Client: The target is an SCP domain-containing protein from Bacteria candidate phyla.

Target sequence: MTSAFVHKRRFGMTILAGVTLASIFFGSTFLSHTQADSQTLYQPKTAVMQQFLTKTNQLRATAGKQPLQPNSSLEASARAKLADMQTNHYWGHRSPSNISFSAYIWQEDENAQLVGENLARCYDTYDEAFKALVNSPTHYSVLVGDFTDIGVASQWTDYGCESIVMHVAK

Starting minibinder: MKEFDEWDDLTEEERLEFAEFFQYILNNENSPFMRQLIKNTEVYRKILDEIFDDDEEEEEFIEFLFEAFNAYREARASGELDDE

This is the structural model for those sequences.
């Protein structure tokens, strides 16, 4: 048991990035407000959200990009994505039943026009996870992309490591 | 024009240029440039889904991305890029 515990500390550091252009499907005449601001006082700041928000906006500032706004709807979509990956036993932007990460974002913000996702898992620190995102062409592109809002969530998986989902939207 | 094949060799400004290219390929799937670039729908699907069977396939995808980035830069510099 104790030796297996050492082998389970880290099984591989993986990162995935994806960006999907949001399409206006219908209902341009109906726009749902995100009521995220009605819930902002209640939304506790987790370490994962705070650290990734700070690190992403520091990177964006050096790149001449506007800071991303923290968004509780995108934290909710990130949590839903984590739960789906855990329940359906996959790691990726698209589920085995062919549901894209964008569906989770649009469920929380149906008017998002551009959406993105970064995934990271099994890093020893958030600094190491973020450095890995920066050192990957596609993940870096999500960090500095033309987005306005960010939400980040994490979950310890039954595999024994922390999985992180970052959602961004415009 | 400088050609890139390693992420570590890019300056911060060149990495931002790559990020603009990445946004372009996702926003302009039907452009003349994209049609010429994507001769294999499997490659474009991998860009959208980032699904690889092993490390060797991931390396091939990254190599493709840099080849495409270099082509994009040449097309943009020559004024042959319709949407940018």

Consultant: Every structure and binding outcome here is computed rather than measured.

Client: How does R15Q+N27P change binding? On binder helix 1, R15 rests against target Y140, and N27 grazes target L21 and L114.

Consultant: It sharply erodes predicted binding, leaving no reliable pose. Proline may disrupt the helix, and glutamine may cover Y140 less well. The starting design remains the template for further swaps.

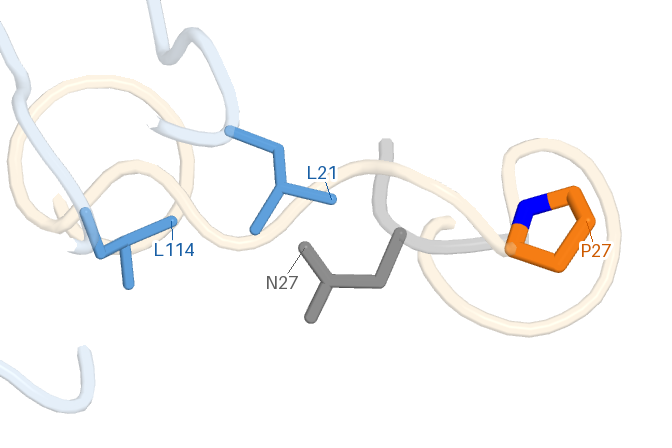
N27P overlaid on the earlier pose near target L21 and L114, with old side chains gray, new ones orange and target residues blue. Here and below, any dashes link polar atoms that lie close in one sampled model; only those that persist from model to model count as bonds in the text.

Client: Verdict on A19L+L26V? In helix 1, A19 meets target Y140 and S141, and L26 meets target V19.

Consultant: Predicted to be highly detrimental, with no dependable placement. Leucine may be too bulky for alanine's niche, though the swaps aren't separated.

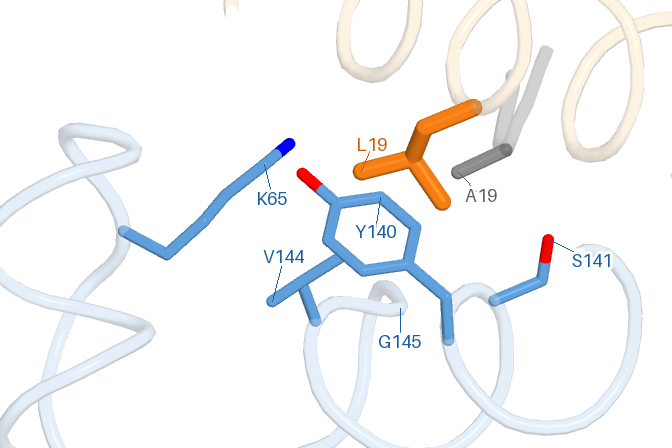
A19L beside target Y140, S141 and V144.

Client: Good or bad for binding: F18L+L48F? F18 lies against target P137, while L48, in helix 3, skims target V19.

Consultant: Very bad, by prediction. Binder L18 only brushes target P137 and S141, and F48 still skims target V19. Binder I62 reaches P137, but perhaps cannot replace a flat aromatic ring against that proline.

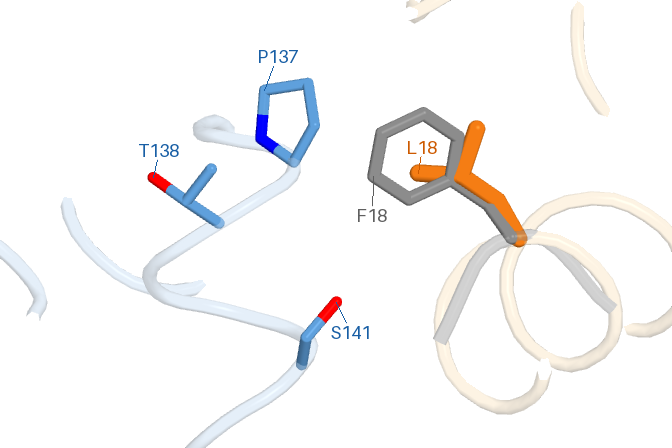
F18L with target P137, T138 and S141.

Client: How does L48Q+A75L compare with the template? L48 has that faint touch on target V19, and A75, in helix 4, has no lasting contact.

Consultant: It probably outperforms it, and becomes the template. Binder Q48 grazes target L16, L75 makes no lasting contact, and binder W7 loses target S136. These contacts don't explain the gain.

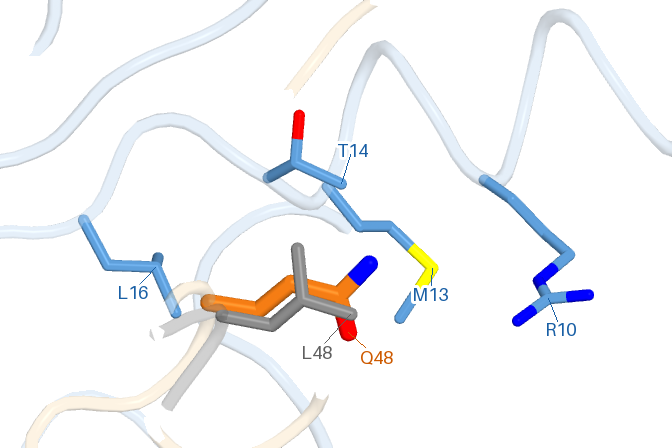
L48Q near target M13, T14 and L16, with the old binder overlaid on the new pose.

Client: What does F22Q+E29D do? F22, in helix 1, covers target T138 and S141; loop residue E29 has no regular partner.

Consultant: It greatly weakens predicted binding. Binder Q22 hydrogen-bonds to target S141, D29 brushes target L21, and the pose moves. Despite new contacts elsewhere, binder residues 22 and 50 both lose target T138, suggesting that one polar bond is poor compensation for the ring.

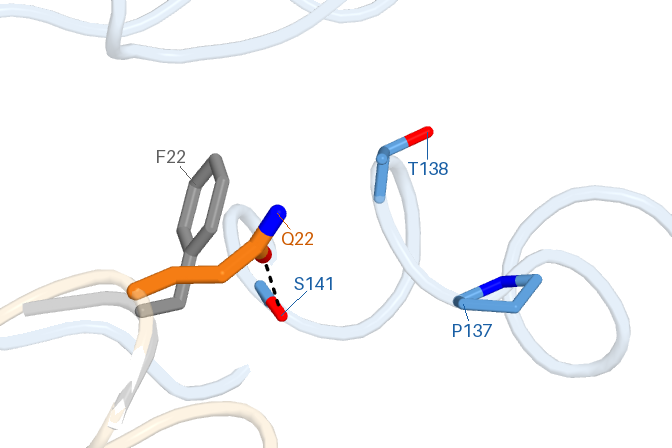
F22Q by target P137, T138 and S141, with the old binder overlaid on the new pose.

Client: Your verdict on L16P+E50Y+F66A? Binder L16 touches target A63, Y140 and V144. Loop residue E50 sits against target A17 and T138, hydrogen-bonding to the latter. F66, in helix 4, meets target P137.

Consultant: Severely detrimental in the prediction, with no trustworthy pose. Proline within helix 1 and the loss of glutamate's bonding are both plausible causes.

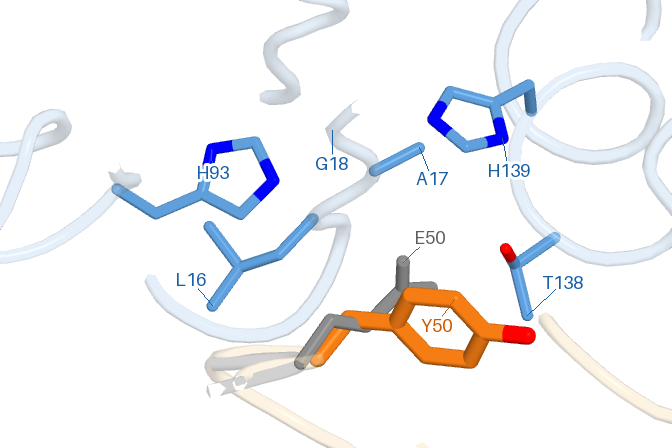
E50Y overlaid on the earlier pose near target A17, H93 and T138.

Client: Is L16V+L26N+F66L good or bad? Binder L16 and F66 have those same partners, and L26 now touches target I15.

Consultant: Good for predicted binding, so this is the new template. The pose shifts: binder V16 keeps only target A63, L66 loses steady contact, and N26 and F22 both settle against target V19. Smaller side chains may allow better seating, but no single swap can be credited.

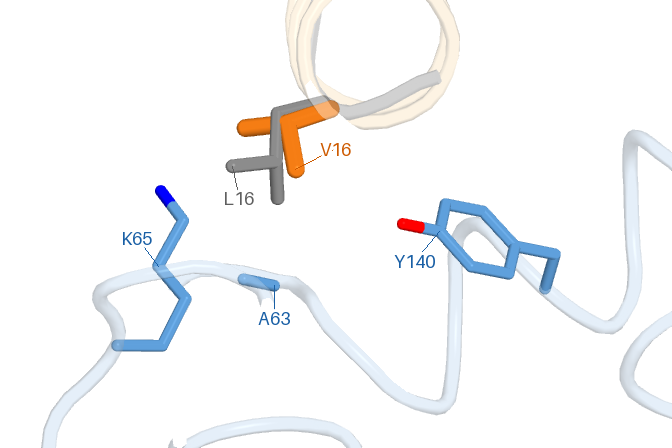
L16V near target A63, K65 and Y140, with the old binder overlaid on the new pose.

Client: Evaluate F22Y+N27V against the template. F22 contacts target V19, T138 and S141, and N27 contacts target L21.

Consultant: It probably matches the template, which stays. Both replacements keep those partners, presumably because tyrosine preserves the ring and valine suits a leucine neighbor.

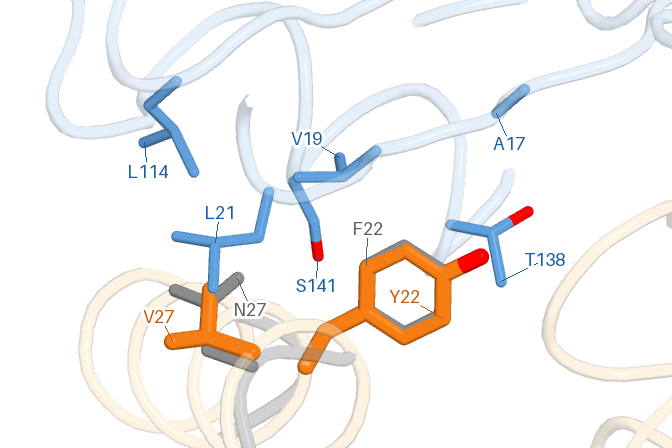
F22Y+N27V with target V19, L21, T138 and S141.

Client: How does E12L+E20V+D49Y affect binding? In helix 1, E12 hydrogen-bonds to target T62 and the A63 backbone, and E20 forms a salt bridge with target K65. D49, in helix 3, grazes target L16, H93 and R94.

Consultant: It erodes predicted binding. Binder L12 still touches target T62 and A63 but cannot make those bonds, and V20 loses the bridge. Y49 leans on target R94, apparently too little to offset the polar losses.

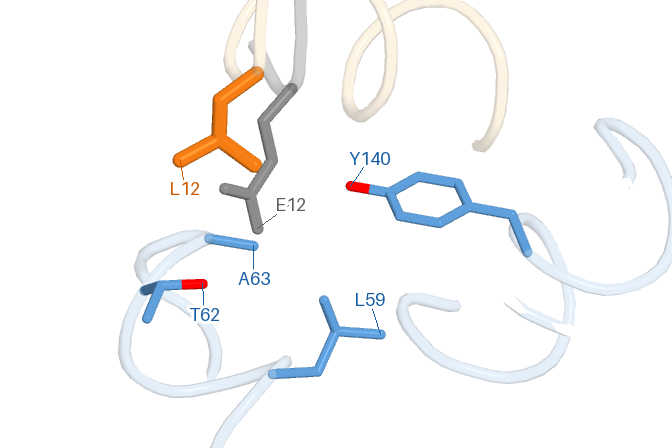
E12L among target L59, T62, A63 and Y140.

Client: And the verdict on V16L+E50G? V16 touches target A63; E50 nestles against target A17 and T138, hydrogen-bonding to T138 and the A17 backbone.

Consultant: Detrimental, as modelled. Binder L16 adds target V144, but G50 merely skims target L16 and H93. Removing glutamate's side chain, and loosening the loop, is the likelier cost.

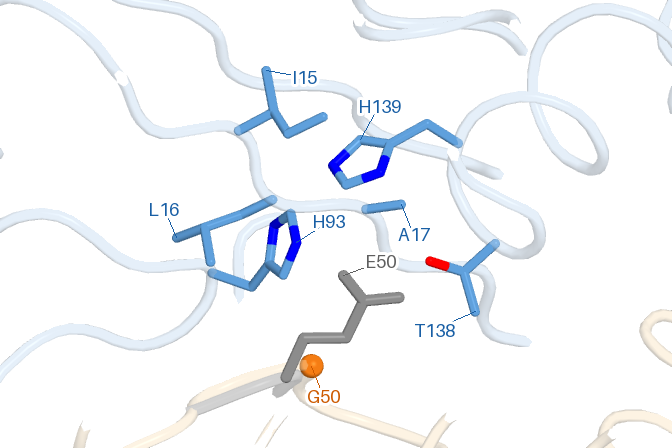
E50G near target A17, H93 and T138.

Client: Good or bad: F22Y+F64M? F22 meets target V19, T138 and S141, while F64, in helix 4, has no consistent contact.

Consultant: Predicted to be bad. Binder Y22 keeps all those partners and M64 gains none, so contacts offer no explanation. Since tyrosine was tolerated alongside N27V, F64M may disturb the binder's own packing.

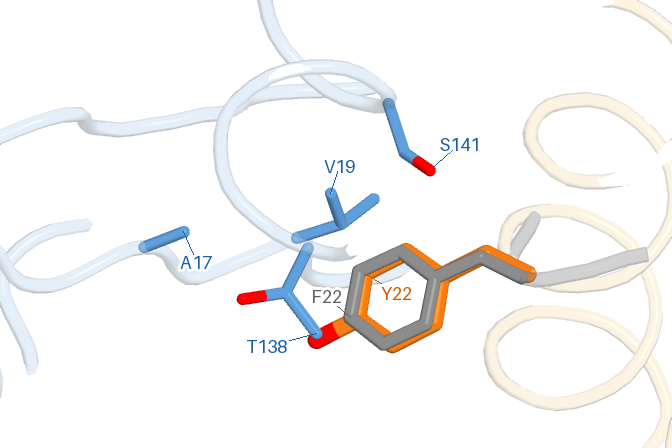
F22Y with target A17, V19, T138 and S141.

Client: How does E20Q+E58D measure up? E20 pairs with target K65, and E58, in helix 4, with target R9.

Consultant: It probably underperforms the template. Both salt bridges vanish, the pose moves, and binder E50 loses its hydrogen bonds to target A17 and T138. Glutamine lacks the charge, and aspartate may lack the reach.

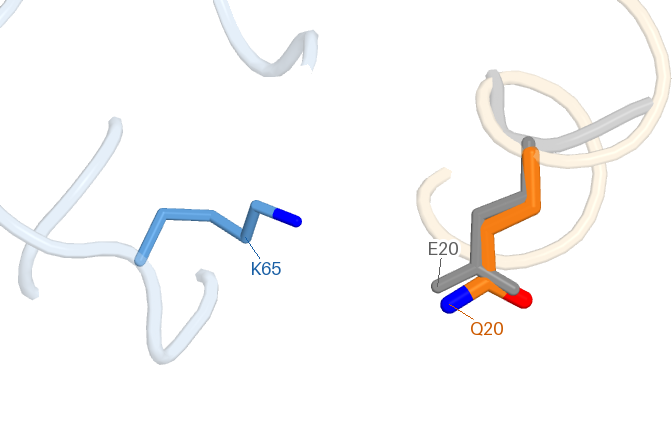
E20Q beside target K65.

Client: Explain the effect of E12D+V16R. E12 bonds to target T62 and A63, and V16 also rests on A63.

Consultant: Predicted binding falls steeply. Binder D12 only brushes target Y140. R16 hydrogen-bonds to the target A63 backbone, and binder A19 and Q23 gain packing, but seemingly not enough. Aspartate may be too short, or arginine too large here.

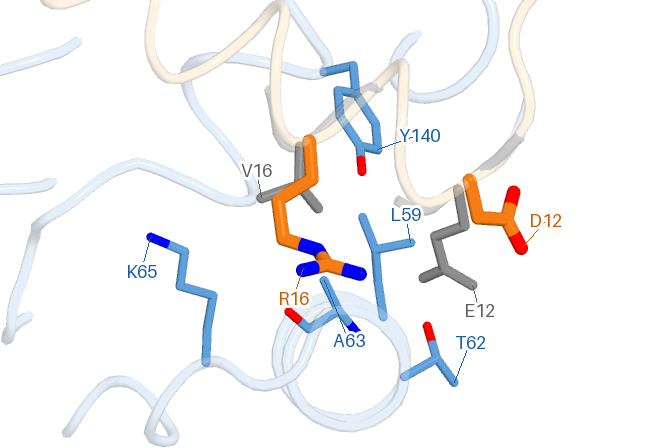
E12D+V16R near target T62, A63, K65 and Y140.

Client: Verdict on D9K+E50G+E58M? Loop residue D9 has no steady partner, E50 holds target A17 and T138, and E58 pairs with target R9.

Consultant: Computed to be detrimental. Binder K9 and M58 find no lasting partners, and G50 just grazes target H93. The pose shifts, bringing binder F4 onto target P137. Losing both glutamates' interactions probably outweighs that.

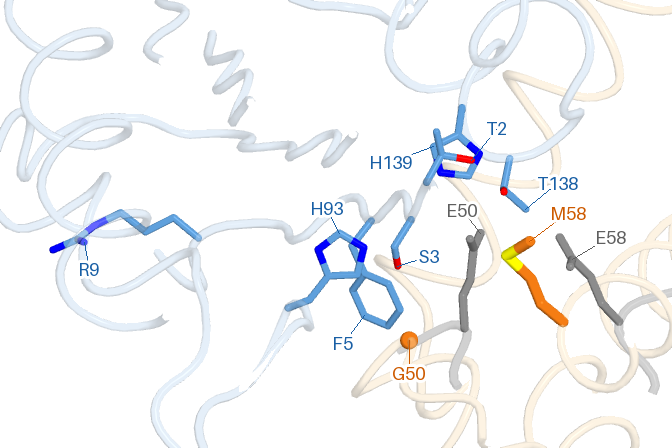
E50G+E58M near target R9, H93 and T138.

Client: Is R15L+D55Q good or bad? R15 lies on target Y140, and D55, in helix 4, forms a salt bridge with target R10.

Consultant: Very bad for predicted binding. Binder L15 touches target P137 and Y140, but Q55 drops the bridge. Binder W7 loses target Y140 and its backbone bond to target V134, and binder I62 leaves P137. Arginine may help organize this patch, though the lost charge pair could matter too.

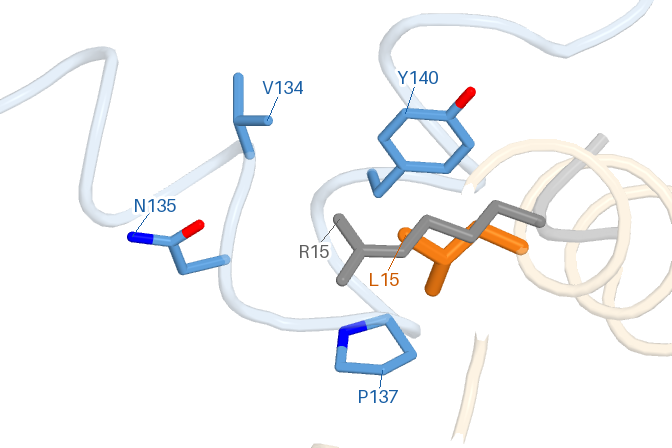
R15L with target V134, N135, P137 and Y140.

Client: Which design is best overall?

Consultant: The one carrying L16V+L26N+L48Q+F66L+A75L. It has a confidently modelled interface and far better predicted binding than the start.

Final sequence: MKEFDEWDDLTEEERVEFAEFFQYINNNENSPFMRQLIKNTEVYRKIQDEIFDDDEEEEEFIEFLLEAFNAYRELRASGELDDE

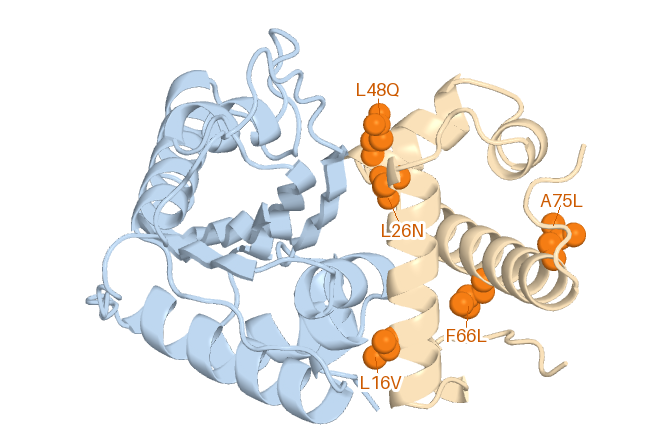
The final complex, with the target pale blue, the binder pale orange and side chains that differ from the start as orange spheres.

Client: What does this target want from a binder?

Consultant: The predictions favor covering the target helix from V134 to S141 with binder W7, R15, F18, a small A19, I62 and an aromatic ring at 22, which also reaches target V19. Compact V16 and N26 suit the best pose.

Around that patch, they favor binder E12 bonding to target T62 and A63, and E50 to target A17 and T138. Acidic binder residues E20, D55 and E58 pair with target K65, R10 and R9, respectively.

They disfavor proline in helix 1, added bulk at 19, losing the rings at 18 or 22, and shortening or neutralizing those acids. Since the swaps all come in combinations, each single-position preference remains an inference.